# A nanobody against a bacterial DUF3303 protein

Let's begin with a glycine. It lies in a strand of our target, a bacterial DUF3303 domain-containing protein, and with no side chain to offer, it meets our nanobody backbone to backbone. Every structure and binding effect we discuss is computed, and none is measured.

Here is the target: MRKIKLLWDFRGEDAKETAKHHTIHLKEFAQIENLSFHEIDIQEKNPMLFSAFITIDEKDMKTFRDALKPHRGELAD

And here is the starting nanobody: QLQLVESGGGLVQAGGSMRLSCAASRNTYFPGAGWHRQAPGKQRELVAKIRRGKTDYADSVKGRFTISRDNTKNTVYLQMNSLKVEDTAVYYCAARDFISGTLYWGQGTQVTVSS

In silico complex, binder last:
């Protein structure tokens, strides 16, 4: 089964802090809905651009997309 | 900017085989993809589509064409066997970004089947 990374991009001086706060939201959502995930973390492109992400199974894509409204989706390893 | 790029087209004799490839320029998630074709003087028509391992084909190509996807790459294939002159067309790949809803088309590749 393919794994999908859903991402939210944050720009500016507060990008890292904003991304960290978003990961808390992602963890709470998955817990409340009893949904599994592979990884939740942040990633840095540069000091002013961070993303929060969650890696999930493709079968759960519609549920996560509709509820969380990610900015982007990527095929994961 | 995201691009879909077809390759593999050309000239082939009737009864022959050809394989088309479609590669995305980025690792964008596409739940599915499809191949369409447009013959001279005709409207573009769906040939084959694949979504989450399920395939569907136009009646005119069933049993002769196979769509497939490399799960580790953002690449879709169309294997065309037992080609007929009526398969002559420009072939386009298409895929929709599930997150943005944007439908992407490739530039097209010419397939010419000679008798």
């Amino acid at each position: 089964m393919r794994k999908i990374k859903l991402l939210w991009d944050f720009r500016g001086e507060d990008a890292k802090e904003t991304a960290k706060h978003h990961t808390i939201h992602l963890k709470e959502f998955a817990q409340i809905e009893n949904l599994s995930f592979h990884e939740i973390d942040i990633q840095e492109k540069n000091p002013m651009l961070f993303s929060a992400f969650i890696t999930i199974d493709e079968k759960d894509m519609k549920t996560f997309r509709d509820a969380l409204k990610p900015h982007r989706g990527e095929l994961a390893d | 900017q995201l691009q879909l790029v077809e390759s593999g087209g050309g000239l082939v004799q009737a009864g022959g085989s050809m394989r088309l490839s479609c590669a995305a320029s980025r690792n964008t998630y596409f739940p599915g993809a499809g191949w369409h074709r447009q013959a001279p003087g005709k409207q573009r028509e769906l040939v084959a589509k694949i979504r989450r391992g399920k395939t569907d084909y136009a009646d005119s190509v069933k049993g002769r064409f196979t769509i497939s996807r490399d799960n580790t790459k953002n690449t879709v294939y169309l294997q065309m066997n037992s080609l007929k002159v009526e398969d002559t067309a420009v072939y386009y790949c298409a895929a929709r970004d599930f997150i943005s809803g944007t439908l992407y088309w490739g530039q097209g590749t010419q397939v010419t089947v000679s008798s």

Numbering runs sequentially along each chain, without an antibody scheme, and our glycine is G73. The binder's CDR1 loop hydrogen-bonds to G73 and L75, while CDR3 rests against the target helix bearing M61 and R65. Each candidate changes binder residues in the baseline, the best design so far.

## CDR1 and the target strand

We start with F30W. F30, in CDR1, hydrogen-bonds through its backbone to target R2. Predicted binding is improved, and this becomes the baseline. W30 keeps that bond and adds no contact. Elsewhere, binder F98 reaches target L6, binder I99 leaves target M61, and binder R51 and R52 approach target K62, so the benefit may be indirect.

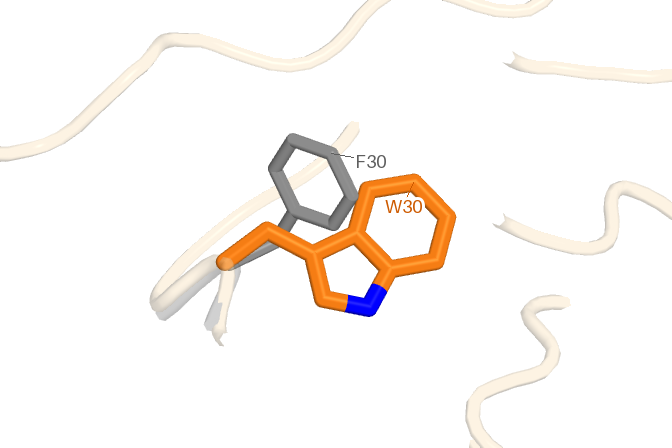
F30W, with the old side chain gray and the new one orange; target residues, blue in close-ups, are too distant to appear here. The close-ups each come from a single predicted structure, whose polar contacts are dashed; the text follows the consensus of the predictions, so the two can differ.

Next door, consider Y29F. Y29 lies against target residues including I4, G73 and E74, hydrogen-bonds to E58, and supplies the backbone bond to G73. This candidate is far less likely to bind, by the model. No reliable pose emerges. Only a hydroxyl is removed, which suggests that its bond to E58 helps anchor the loop.

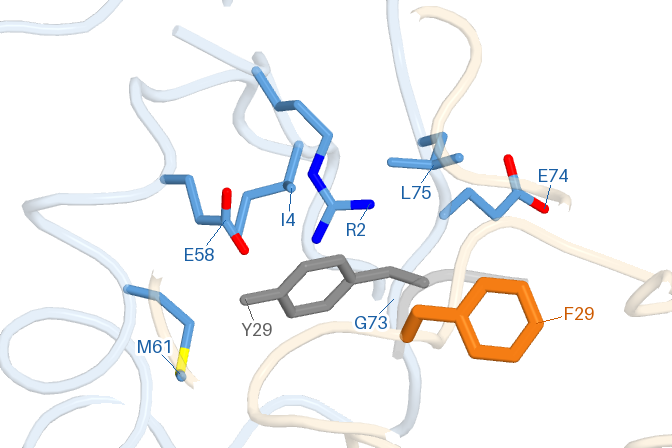
Y29F laid onto the baseline pose, with target R2, I4, E58, M61, G73, E74 and L75.

Now take W30F+A33T+T55I. W30 has its backbone bond to target R2, while A33 in CDR1 and T55 in CDR2 make no lasting contact. Predicted affinity increases, and we carry all three forward. F30 keeps the bond, T33 and I55 stay off the target, and binder Y29 now touches R2. The loops may be better supported, but we can't credit any single change.

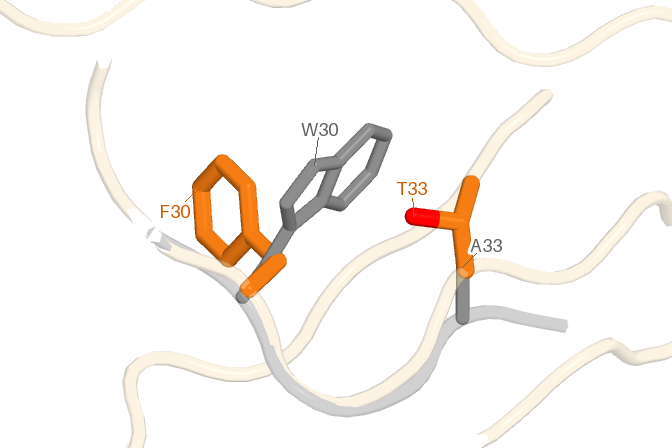
W30F+A33T, with no target residue near enough to draw.

## The loops around the target helix

In CDR2, R51W replaces an arginine whose positive charge sits near that of target K62. The candidate is predicted to bind worse. W51 finds no steady partner, and binder Y29 loses its contact with target R2. Removing a like charge is apparently not enough when a bulky ring takes its place.

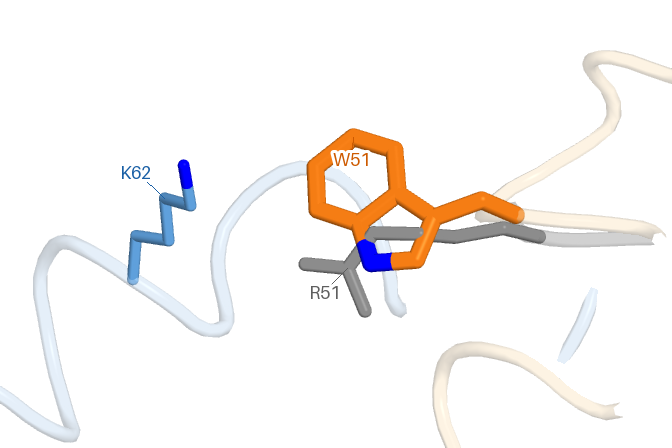
R51W beside target K62.

T28V+P31A+R52L spans two loops. T28 grazes target G73, E74 and L75; P31 brushes target R2, E58 and M61; and R52 leans on target E58, near K62. Predicted binding is sharply reduced. The model cannot place this nanobody with confidence. Losing threonine's hydroxyl or proline's rigidity might unsettle CDR1, though this candidate can't separate the effects.

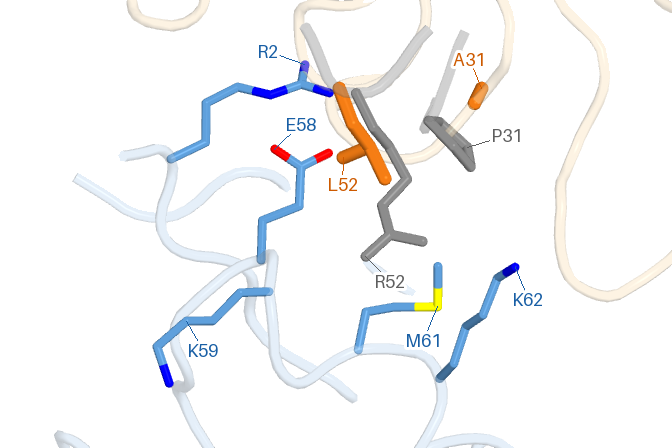
P31A+R52L laid onto the baseline pose, with target R2, E58, K59, M61 and K62.

With R52Y+F98W+I99M we bring in CDR3. R52 rests on target E58, F98 on target L6, M61, R65 and G73, and I99 on target R65, P70, H71 and R72. We expect a much weaker binder from this combination. Y52 adds contact with M61 and K62, and W98 spreads to P70 and R72, but M99 retains only R65. Perhaps the larger rings crowd the site, or flexible methionine fits less well than branched isoleucine.

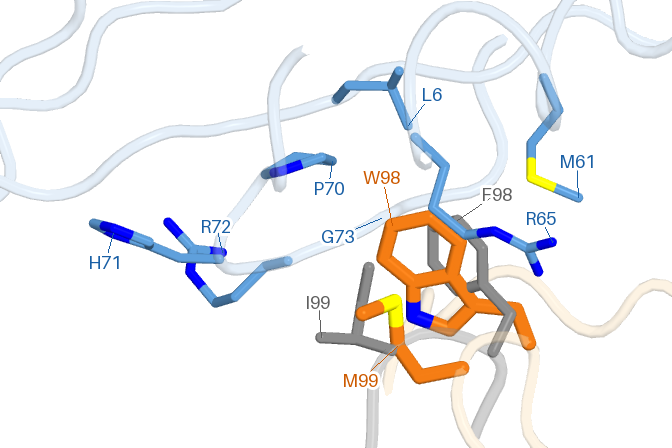
F98W+I99M among target L6, M61, R65, P70, H71, R72 and G73.

What about N27D+F30L+R52K? N27 bonds to the backbone of target L75 through both its backbone and its side chain, F30 bonds to target R2, and R52 touches target E58. Predicted affinity decreases steeply. D27 keeps only the backbone bond, as fits a side chain lacking asparagine's hydrogen-bond donor. L30 still holds R2, but K52 merely skims E58 and M61. The lost bond is a plausible cause, although any of the changes could contribute.

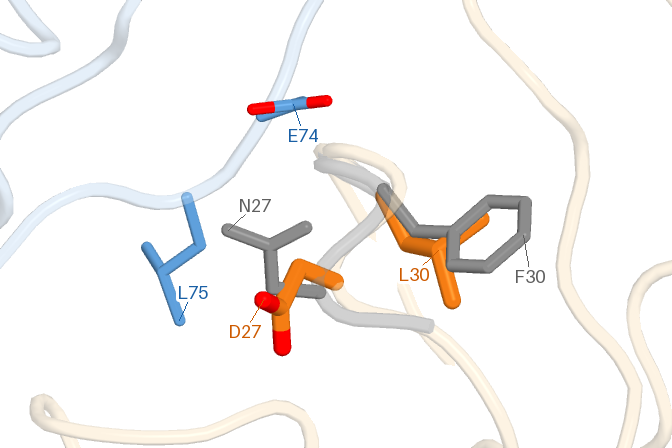
N27D+F30L with target E74 and L75.

## CDR1 beside target R2

P31L replaces the proline that lightly touches target R2, E58 and M61. The model predicts much worse binding. L31 only grazes M61, and binder Y29 and F30 both lose hold of R2. Proline restricts the backbone, so it probably keeps its neighbours in position.

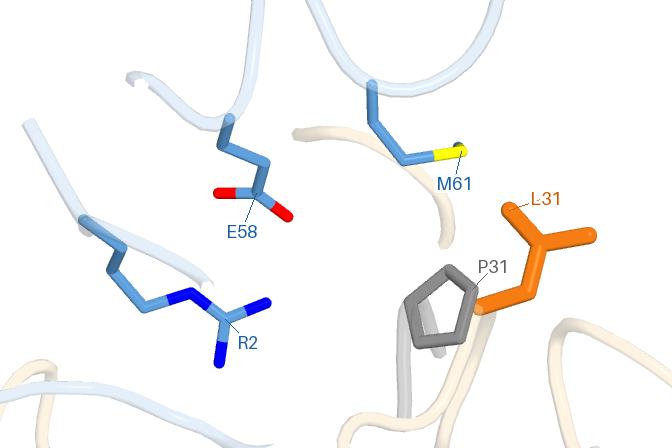
P31L with target R2, E58 and M61.

F30Y adds a hydroxyl to a residue whose only steady contact is its backbone bond to target R2. By the model, binding becomes far less likely. There is no convincing pose to inspect. Since the larger tryptophan is tolerated, the hydroxyl may be more troublesome than the size, but the contacts don't explain this result.

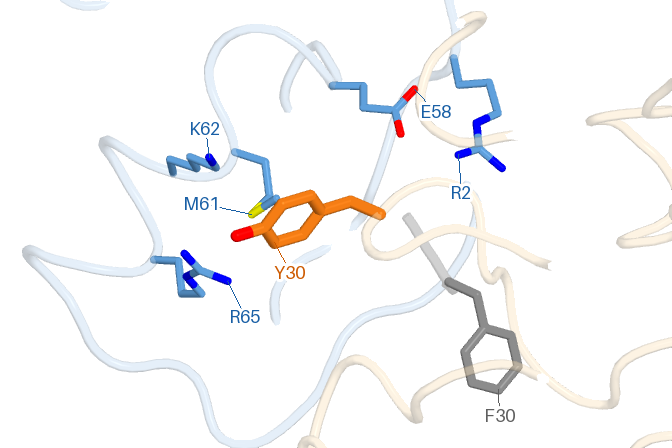
F30Y laid onto the baseline pose, with target R2, E58, M61, K62 and R65.

## CDR2 and CDR3 along the helix

R51D reverses the charge of the arginine near target K62. This candidate is expected to be a stronger binder, and it becomes the baseline. D51 makes no steady contact, while binder P31 settles against target M61 and binder I99 leaves target R72. Tryptophan also removes the positive charge here, so aspartate's advantage may lie in its smaller size or a longer-range attraction to K62.

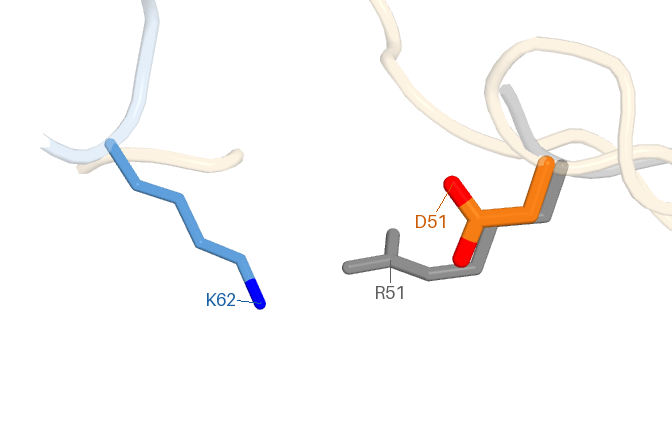
R51D beside target K62.

On that background comes R52L alone, replacing the arginine that rests on target E58 near K62. Predicted binding is essentially unchanged, so the baseline keeps R52. L52 touches E58 and M61, while binder P31 loses its contacts with target R2 and M61, and binder I99 leaves target R65. Gains and losses may cancel. This also points toward the CDR1 changes as the trouble in T28V+P31A+R52L.

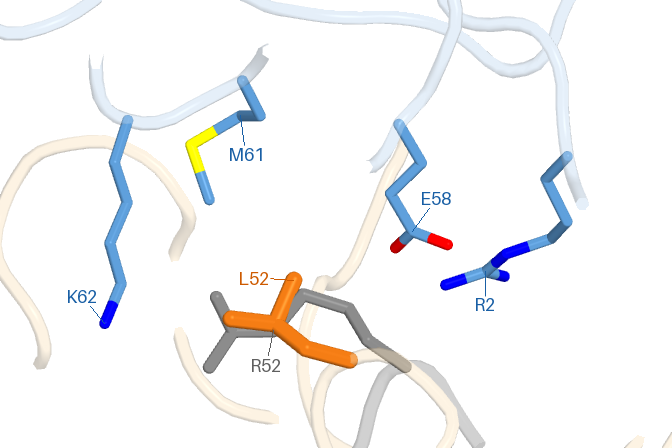
R52L with target R2, E58, M61 and K62.

Over in CDR3, F98L replaces a ring that now contacts target L6, M61, R65, R72 and G73. Predicted affinity decreases. L98 keeps M61 and R65, including a backbone bond to R65, but no longer reaches the strand residues. Leucine is hydrophobic too, yet seems too small to bridge helix and strands.

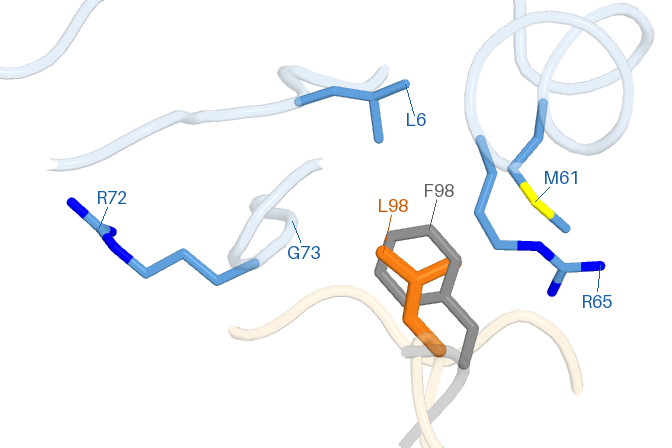
F98L with target L6, M61, R65, R72 and G73.

## CDR1 and CDR3 along the strands

Y29N puts a small amide where tyrosine touches target R2, I4, G73 and E74 and bonds to E58. Predicted binding is greatly reduced. The model settles on no dependable pose. Asparagine can form hydrogen bonds, but it probably can't reach E58 or cover the surface that the ring does.

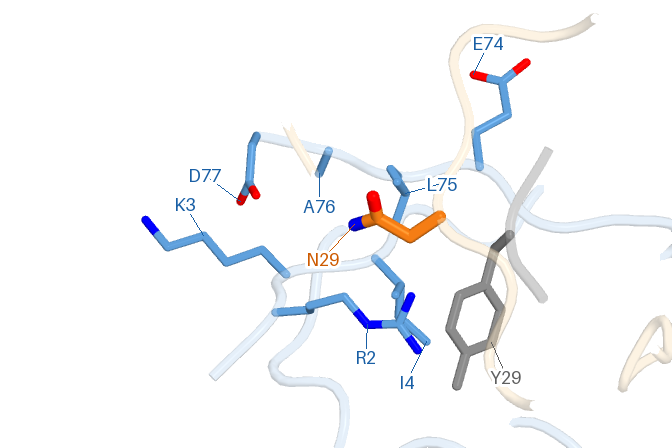
Y29N laid onto the baseline pose, with target R2, K3, I4, E74, L75, A76 and D77.

Y29R swaps the same tyrosine, with its strand contacts and bond to target E58, for a long, positive side chain. This one is predicted to bind far worse. Again we get no trustworthy pose. Arginine could in principle pair with glutamate, but the substitutions here together suggest a need for both ring and hydroxyl.

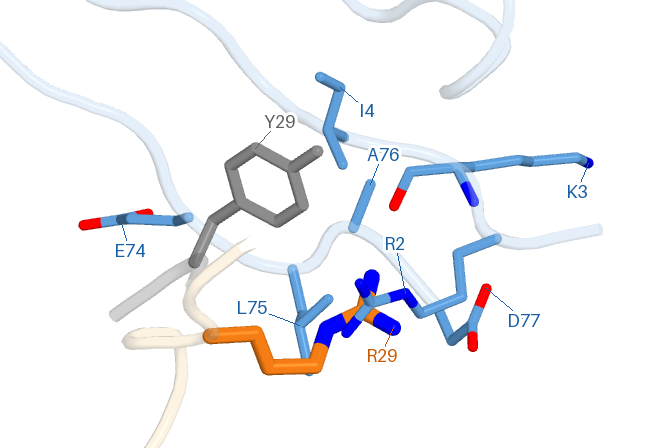
Y29R laid onto the baseline pose, with target R2, K3, I4, E74, L75, A76 and D77.

Consider P31T. In this baseline, the proline rests on target M61 and bonds through its backbone to target R2. We see a large decrease in predicted affinity. T31 has no lasting contact, and binder Y29 and F30 let go of R2. The resemblance to P31L supports the idea that proline shapes this loop.

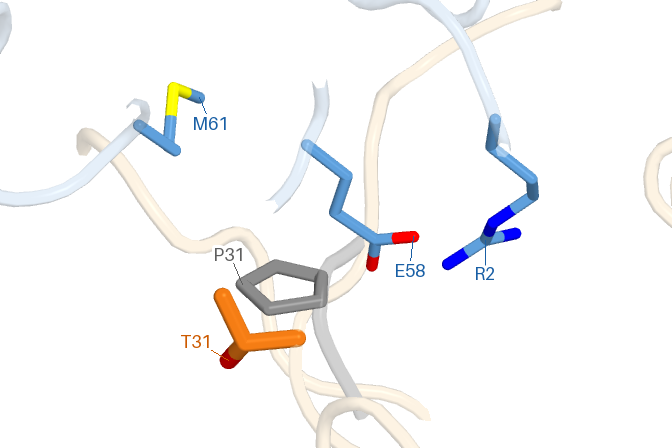
P31T with target R2, E58 and M61.

I99G removes the CDR3 side chain lying against target R65, P70 and H71. The expected result is a much weaker binder. G99 holds none of those contacts, and even binder N27, over in CDR1, loses its side-chain bond to target L75. Lost packing and a more flexible loop may shift how the whole nanobody sits.

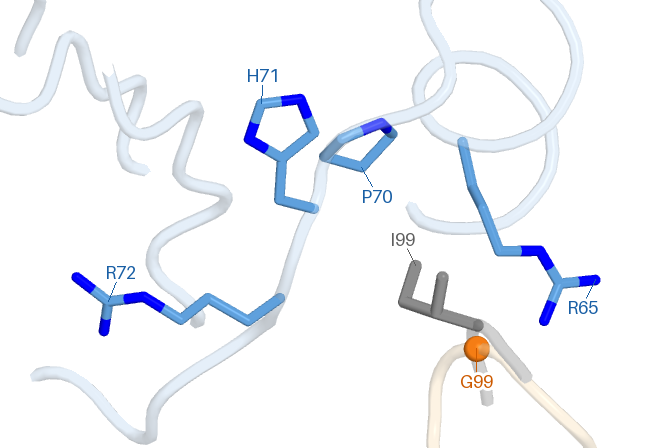
I99G with target R65, P70, H71 and R72.

T28I alters a threonine that only brushes target G73. This candidate is much less likely to bind, by the model. It yields no reliable pose, and so slight a contact doesn't explain the loss. Threonine's small size or its hydroxyl may help CDR1 keep its shape.

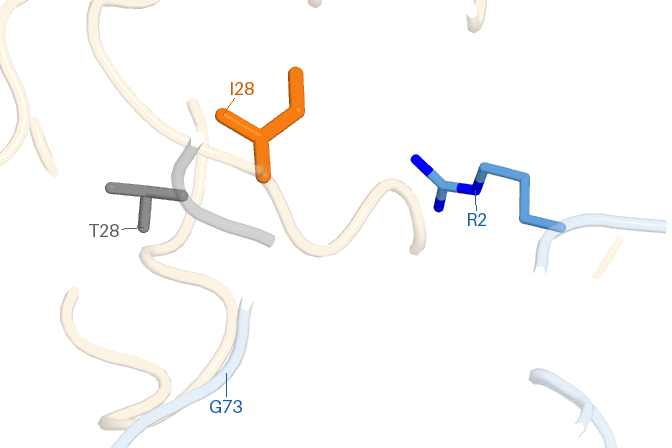
T28I laid onto the baseline pose, with target R2 and G73.

## The interface as a whole

The best design overall carries A33T+R51D+T55I, with position 30 back at phenylalanine. It is predicted to bind far better than the start, and its interface is modelled with confidence. Notice that none of the changed side chains steadily touches the target.

Here is its sequence: QLQLVESGGGLVQAGGSMRLSCAASRNTYFPGTGWHRQAPGKQRELVAKIDRGKIDYADSVKGRFTISRDNTKNTVYLQMNSLKVEDTAVYYCAARDFISGTLYWGQGTQVTVSS

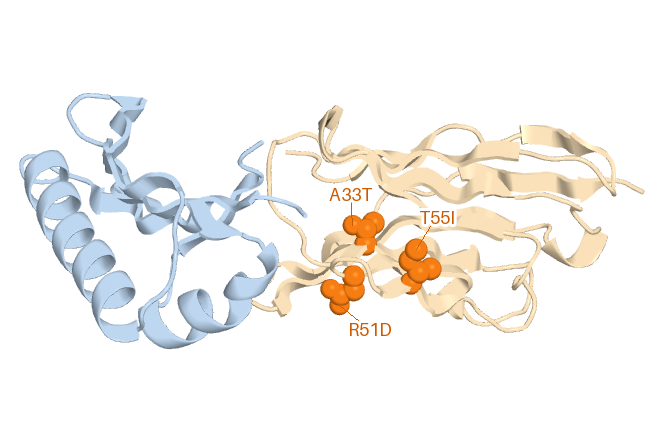
The final complex, with the target pale blue, the binder pale orange and the side chains that differ from the start as orange spheres.

So what does this target want? The predictions favor a CDR1 that pairs with the backbone of target G73 and L75. That means an amide donor at binder position 27, threonine at 28, a tyrosine at 29 reaching target E58, and proline at 31 beside target R2 and M61. Position 30 accepts phenylalanine or tryptophan, while tyrosine is disfavored.

In CDR3, they favor phenylalanine at 98 to span helix and strands, and a branched hydrophobic isoleucine at 99 against target R65, P70 and H71. In CDR2, they prefer aspartate at 51 to arginine or tryptophan, and allow arginine or leucine at 52. Binder T33 and I55 are supported only as a pair. Above all, the predictions advise against replacing binder Y29, disturbing T28 or P31, or shrinking the hydrophobic side chains of CDR3.